Minibinder design against a bacterial cupin domain protein

A tryptophan on one of the target's strands marked the binding site, which also held several acidic side chains and a leucine and methionine patch. The target was a bacterial (S)-ureidoglycine aminohydrolase cupin domain-containing protein, and the binder was a 78-residue helical minibinder. All structures and binding outcomes here were predicted by a model, not measured.

Target sequence: MKQLKNVSNIPSSELDDWGAVPEPVSEQISQLRGLIINENPDGSEAGIWECTPGIWTRLVMDAEISTFMSGHALFHPDDGETIDIKAGDTVYFDNNSKGTWEVLETIRKAYLTYKRD

Starting binder: MERERERERERRLRRRFERVLRRYLEWLREQGVSERAVRAADELVRRIAREAGPNPAAAVMAYMHDPDIVERVVRLAN

This is the structural model for those sequences.
Amino acid sequence: MKQLKNVSNIPSSELDDWGAVPEPVSEQISQLRGLIINENPDGSEAGIWECTPGIWTRLVMDAEISTFMSGHALFHPDDGETIDIKAGDTVYFDNNSKGTWEVLETIRKAYLTYKRD
Amino acid sequence: MERERERERERRLRRRFERVLRRYLEWLREQGVSERAVRAADELVRRIAREAGPNPAAAVMAYMHDPDIVERVVRLAN
Repeated sequence: MKQLKNVSNIPSSELDDWGAVPEPVSEQISQLRGLIINENPDGSEAGIWECTPGIWTRLVMDAEISTFMSGHALFHPDDGETIDIKAGDTVYFDNNSKGTWEVLETIRKAYLTYKRD
Repeated sequence: MERERERERERRLRRRFERVLRRYLEWLREQGVSERAVRAADELVRRIAREAGPNPAAAVMAYMHDPDIVERVVRLAN
């Protein structure tokens, strides 16, 4: 099925409720919304993702390249420099990257995840 | 129209649940978890999901509540 559409401005109400983040560490619990645009037999996935303010731990199982369209967050990897993320930034996460999200203003990203060995 | 949209949302959430669970179980195997433990995790998560629905949060909650099977717990939302 071929799908050609601009997904830049999908209202948050049209994203699916993906629930609370799994490992919150702050009293404010980040909520996820998202929509998978494309998924492939090799396991790769492209989509739109939103995360509301909060602090939570994250393991990035698959490699991911993401462009953030709005919001402000810090990603604190367990072993490395904090990445300050704002609208327009593109961030690469290697597979099995572990760190802590500190979401200051609801972030929205377009992402591609793909499997690496 | 509203009924059809709701059914479509339910299908998307169920598909995402299956995809998330499948990737999680595969990741456990990559970490060296025994096949017996992987099958136990699969069964547990699906049982909890039946009671909570096919929401990714339900799948995540399942392995948060069974540290022996999913000690290296991974959250699958991007």

At the start, the binder's first helix formed the interface. Each trial made one or two swaps in the parent, meaning the best design so far.

Trial 1. W27M replaced a first-helix tryptophan that lay against target Leu59 and Met61 and hydrogen-bonded to Asn96. The swap was predicted to diminish binding and was dropped. The model could not place the variant reliably. Methionine is hydrophobic too, so the missing feature was probably the broad indole ring or its hydrogen-bond donor.

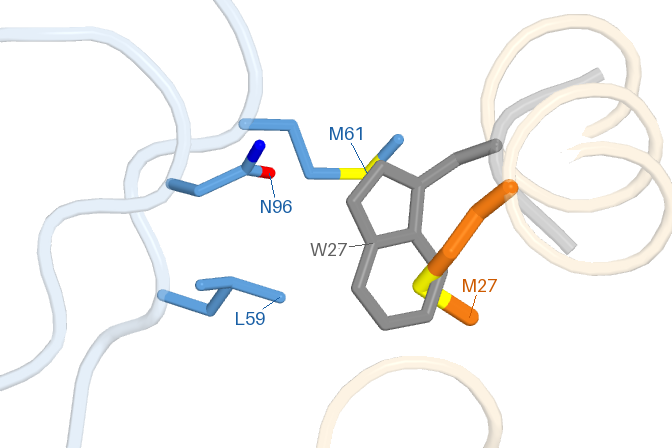
W27M, with the old side chain in gray, the new one in orange, and target Leu59, Met61 and Asn96 in blue. These views use one predicted model apiece and draw its polar contacts as dashes; only those that persist from model to model count as bonds in the text.

Trial 2. W27G removed the same ring from Leu59, Met61 and Asn96, while P56I changed a third-helix proline with no lasting target contact. The modelled interaction got much weaker, and the parent stayed. No dependable pose emerged. Glycine likely left the patch uncovered and loosened the helix, though P56I may have contributed.

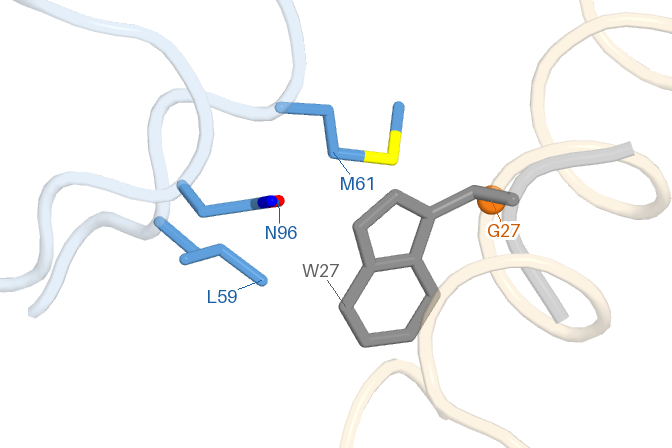
W27G, overlaid on the parent's pose beside target Leu59, Met61 and Asn96.

Trial 3. Y24W and L28W put tryptophans at two first-helix positions, neither of which had touched the target consistently. The variant was superior by the score and became the parent. Trp24 now rested on target Leu59 and Met61, while Trp28 found no steady partner. Fuller coverage of the hydrophobic patch was a plausible reason, although the swaps were not tested separately.

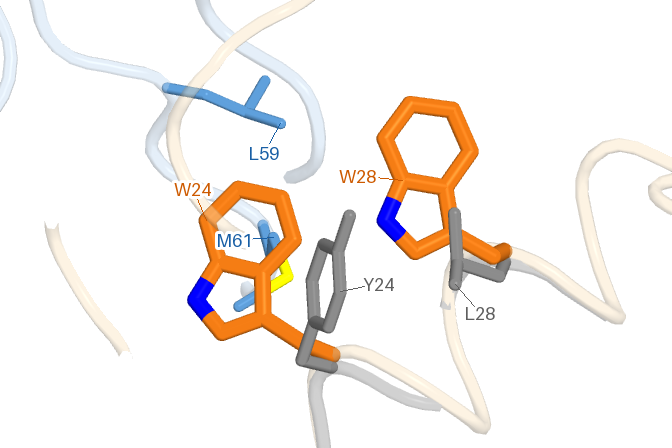
Y24W and L28W, shown with target Leu59 and Met61.

Trial 4. R19P replaced a first-helix arginine that formed salt bridges with target Glu39 and Glu45 and hydrogen bonds to the backbone of Gly43 and Ser44. With it, W27Y changed the ring on Leu59, Met61 and Asn96. By the model, this design was far less likely to bind, and it was discarded. Its placement was uncertain. Proline could have both distorted the helix and erased a polar network, but the tyrosine's share was unknown.

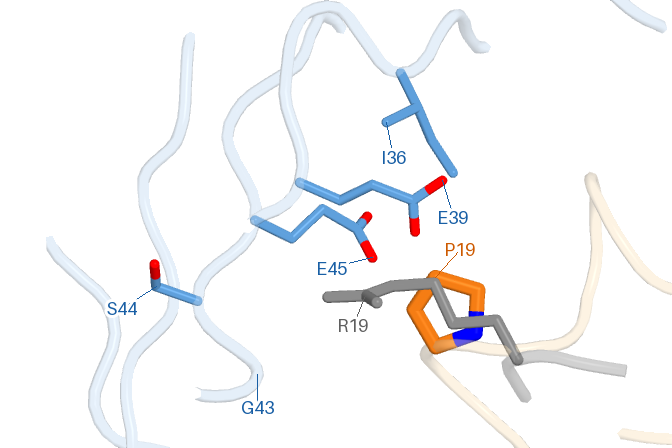
R19P, overlaid on the parent's pose near target Ile36, Glu39, Gly43, Ser44 and Glu45.

Trial 5. A52R lengthened a second-helix residue that had no regular contact with the target. The swap was predicted to boost binding and was carried forward. Arg52 made no steady contact either, but binder Asn55, Ala59 and Tyr63 gained contacts with target Gly19, Pro22 and Glu23, respectively, while the binder's own Met61 left Pro22. The benefit seemed indirect, perhaps from a resettled third helix or from added positive charge near an acidic surface.

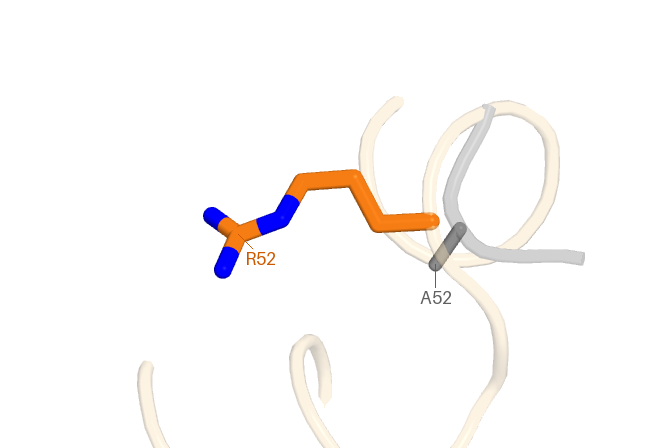
A52R, with no target residue near enough to be drawn.

Trial 6. R16V shortened a first-helix arginine lying on target Trp18 and Ile36, and W27N replaced the tryptophan on Leu59 and Met61. The result was far inferior by the score and was not kept. No reliable binding mode was found. Both swaps reduced the surface available for packing, and both residues favor helices less, so either could have been responsible.

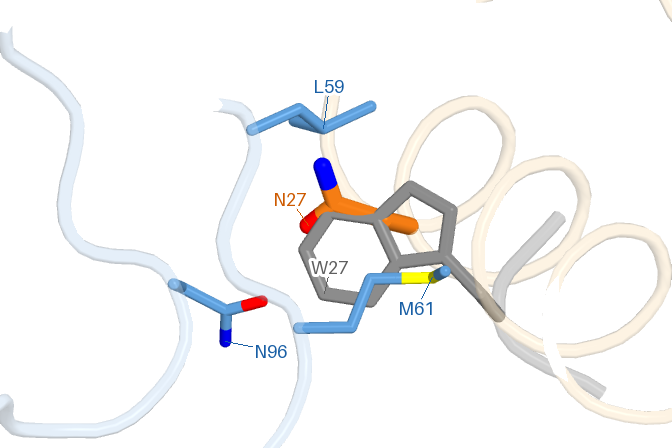
W27N beside target Leu59, Met61 and Asn96.

Trial 7. V20Q changed a first-helix valine without a steady target partner. H65N changed a loop histidine that hydrogen-bonded to target Glu23 and leaned on Leu59. The modelled interaction got stronger, and both swaps entered the parent. Asn65 retained those contacts and added a hydrogen bond to target Lys98, whereas Gln20 gained none. An amide can donate and accept hydrogen bonds at once, which may have suited these oppositely charged partners, though Gln20 could also have helped.

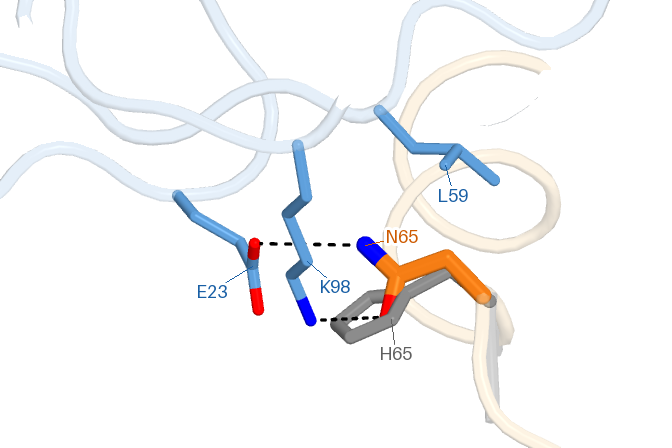
H65N among target Glu23, Leu59 and Lys98.

Trial 8. R12K altered a first-helix arginine that paired with target Asp16 and touched Leu35, while W27S took the indole away from Leu59, Met61 and Asn96. Predicted binding diminished sharply, leaving the parent in place. The model gave no trustworthy pose. Lysine preserved the charge, so the small, polar serine seemed the likelier cause.

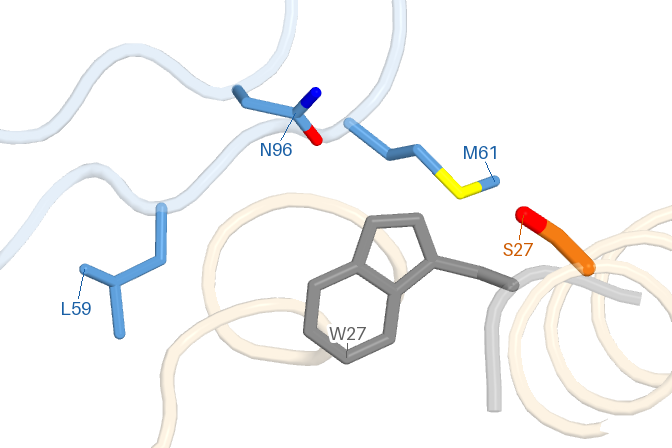
W27S next to target Leu59, Met61 and Asn96.

Trial 9. N55E replaced a third-helix asparagine that hydrogen-bonded to the backbone of target Asp17 and touched Trp18 and Gly19. N65D put a charge on the loop residue contacting Glu23, Lys98 and Leu59. The pair was inferior by the score and was set aside. Glu55 kept Gly19 and bonded to the backbone of target Ala20, but sat near Asp17. Asp65 formed a salt bridge with Lys98 but sat near Glu23, which binder Tyr63 no longer touched. Repulsion between acids probably outweighed the new bonds.

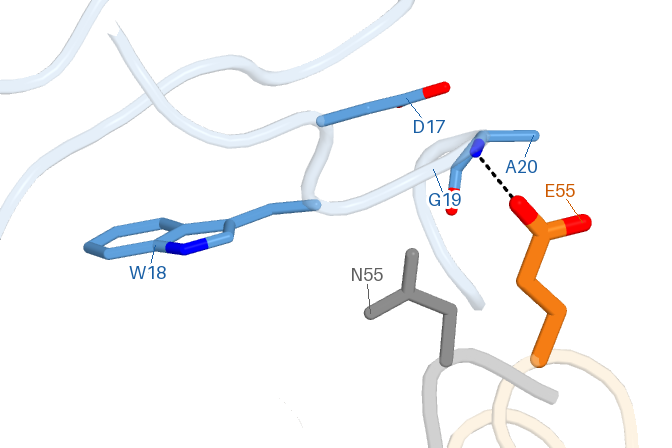
N55E alongside target Asp17, Trp18, Gly19 and Ala20.

Trial 10. R23N shortened a first-helix arginine that lay on target Met61 and formed a salt bridge with Asp62, and W24Y shrank the ring on Leu59 and Met61. The modelled interaction got weaker, so neither swap was kept. Asn23 only grazed Met61, Asp62 and Lys115, and Tyr24 reached Met61 alone. Binder Glu26 and Glu30 also lost their salt bridges to target Lys115, suggesting that this stretch of helix had loosened its hold.

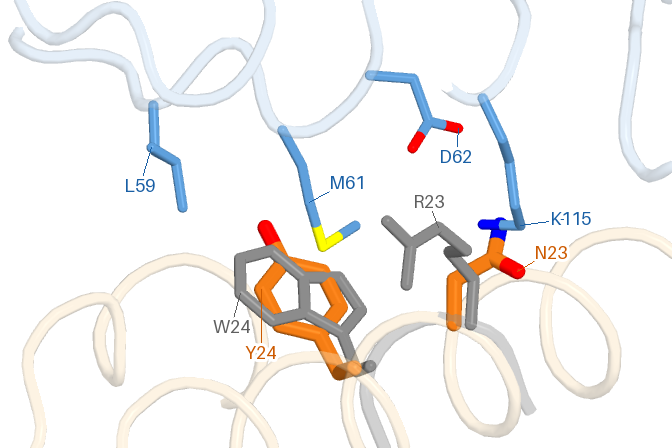
R23N and W24Y, with target Leu59, Met61, Asp62 and Lys115.

Trial 11. W27S, now alone, removed the side chain contacting target Leu59, Met61 and Asn96. The model rated the variant much less likely to bind, and it was rejected. It could not be positioned with confidence. Serine was thus enough for a large loss without the R12K of trial 8, and binder Trp24 apparently could not compensate.

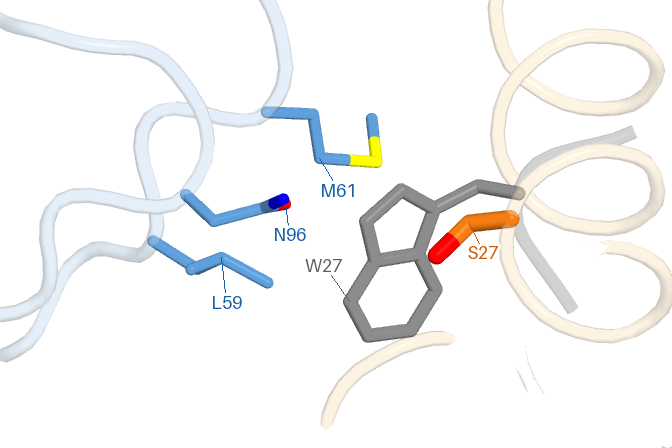
The single swap W27S, facing target Leu59, Met61 and Asn96.

Trial 12. R16I replaced the arginine on target Trp18 and Ile36, and A59F enlarged the third-helix alanine on Pro22. Together they were predicted to diminish binding greatly, and the parent stood. Ile16 kept both partners, but Phe59 had no stable contact and the binder shifted. Binder Arg12 left target Leu35 and Trp24 left Leu59, while binder Leu13 met Asp16. Phenylalanine may have been too bulky beside Pro22, though losing the arginine's charge could also have mattered.

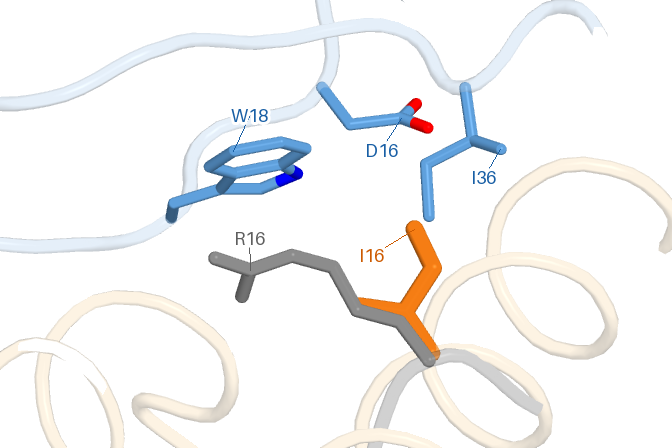
R16I near target Asp16, Trp18 and Ile36.

Trial 13. R9D and E26K reversed two first-helix charges that had paired with target Asp16 and Lys115, respectively. By the score the variant was far inferior, and it went no further. The prediction yielded no secure pose. Each swap would have set like charges face to face, a probable source of the loss.

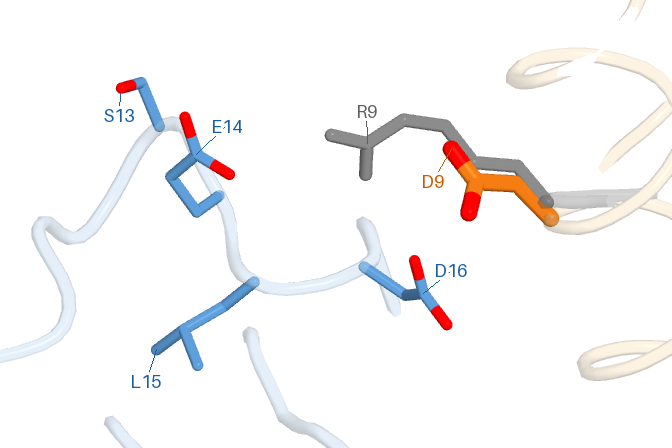
R9D, overlaid on the parent's pose by target Ser13, Glu14, Leu15 and Asp16.

Trial 14. R15K changed a first-helix arginine resting on target Glu39, and R16H changed its neighbor on Trp18 and Ile36. The modelled interaction became much weaker, and both were dropped. Lys15 formed a salt bridge with Glu39 and His16 kept the old partners, so local contacts did not explain the result. Farther away, binder Ala59 and Tyr63 lost touch with target Pro22 and Glu23.

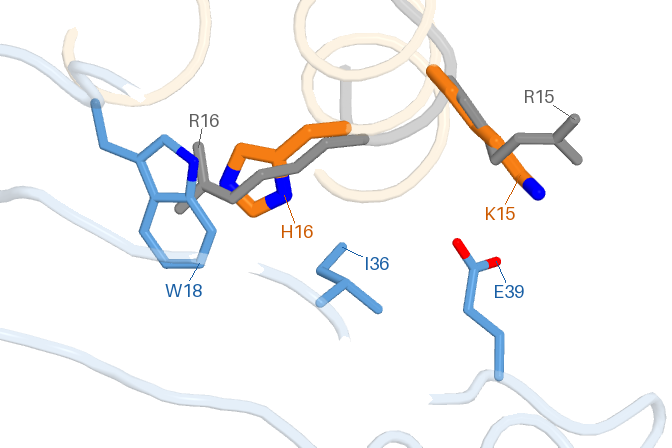
R15K and R16H, with target Trp18, Ile36 and Glu39.

Trial 15. R23N again replaced the arginine on target Met61 and Asp62, this time with P56G at a third-helix position lacking steady contact. Binding was far less likely by the model, and the parent was retained. No convincing pose remained. Losing the salt bridge probably hurt, and trading rigid proline for flexible glycine may have added to the cost.

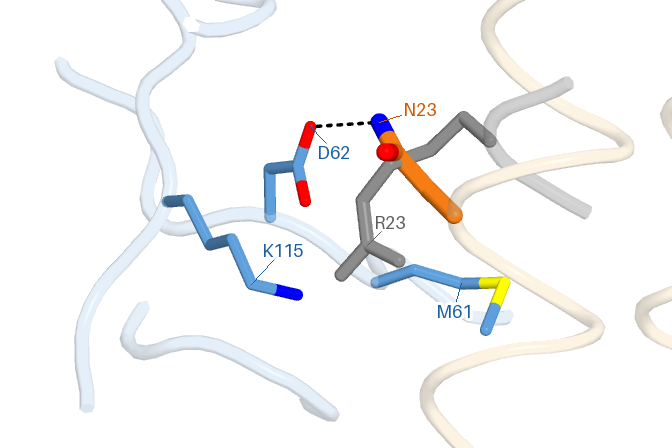
R23N opposite target Met61, Asp62 and Lys115.

Trial 16. N55D turned an amide into an acid where the binder had bonded to the backbone of target Asp17 and touched Trp18 and Gly19. This swap was predicted to diminish binding severely and was not adopted. Asp55 lost those contacts and lay near the negative charge of Asp17, while binder Leu13 picked up a contact with Asp16. Since the shape hardly changed, repulsion and the missing hydrogen-bond donor were the likely causes.

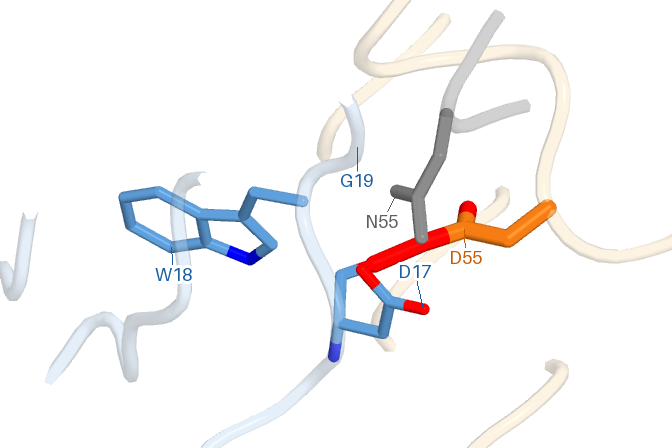
N55D, with the parent overlaid on the new pose near target Asp17, Trp18 and Gly19.

The best design came from trial 7 and carried V20Q, Y24W, L28W, A52R and H65N. It was far superior to the start by the score, with a confidently predicted interface.

Final binder: MERERERERERRLRRRFERQLRRWLEWWREQGVSERAVRAADELVRRIARERGPNPAAAVMAYMNDPDIVERVVRLAN

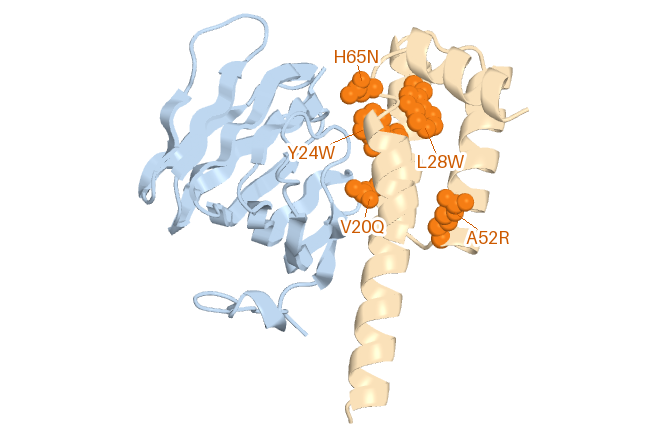
The final complex, with the target in pale blue, the binder in pale orange and side chains that differ from the start as orange spheres.

The predictions favored a first helix with tryptophans at binder positions 24 and 27 over target Leu59 and Met61, with the firmest evidence for Trp27. Around them they favored matched charges: binder Arg9 and Arg12 toward Asp16, Arg19 toward Glu39 and Glu45, Arg23 toward Asp62, and Glu26 and Glu30 toward Lys115. Binder Arg16 covered target Trp18 and Ile36. Beyond that helix, the preferred design had neutral amides at 55 and 65 and a small residue at 59, although most positions were tested only in paired swaps. The predictions disfavored smaller residues at 27, replacement of the interface arginines, proline or glycine within the first helix, and acids beside target Asp17 or Glu23.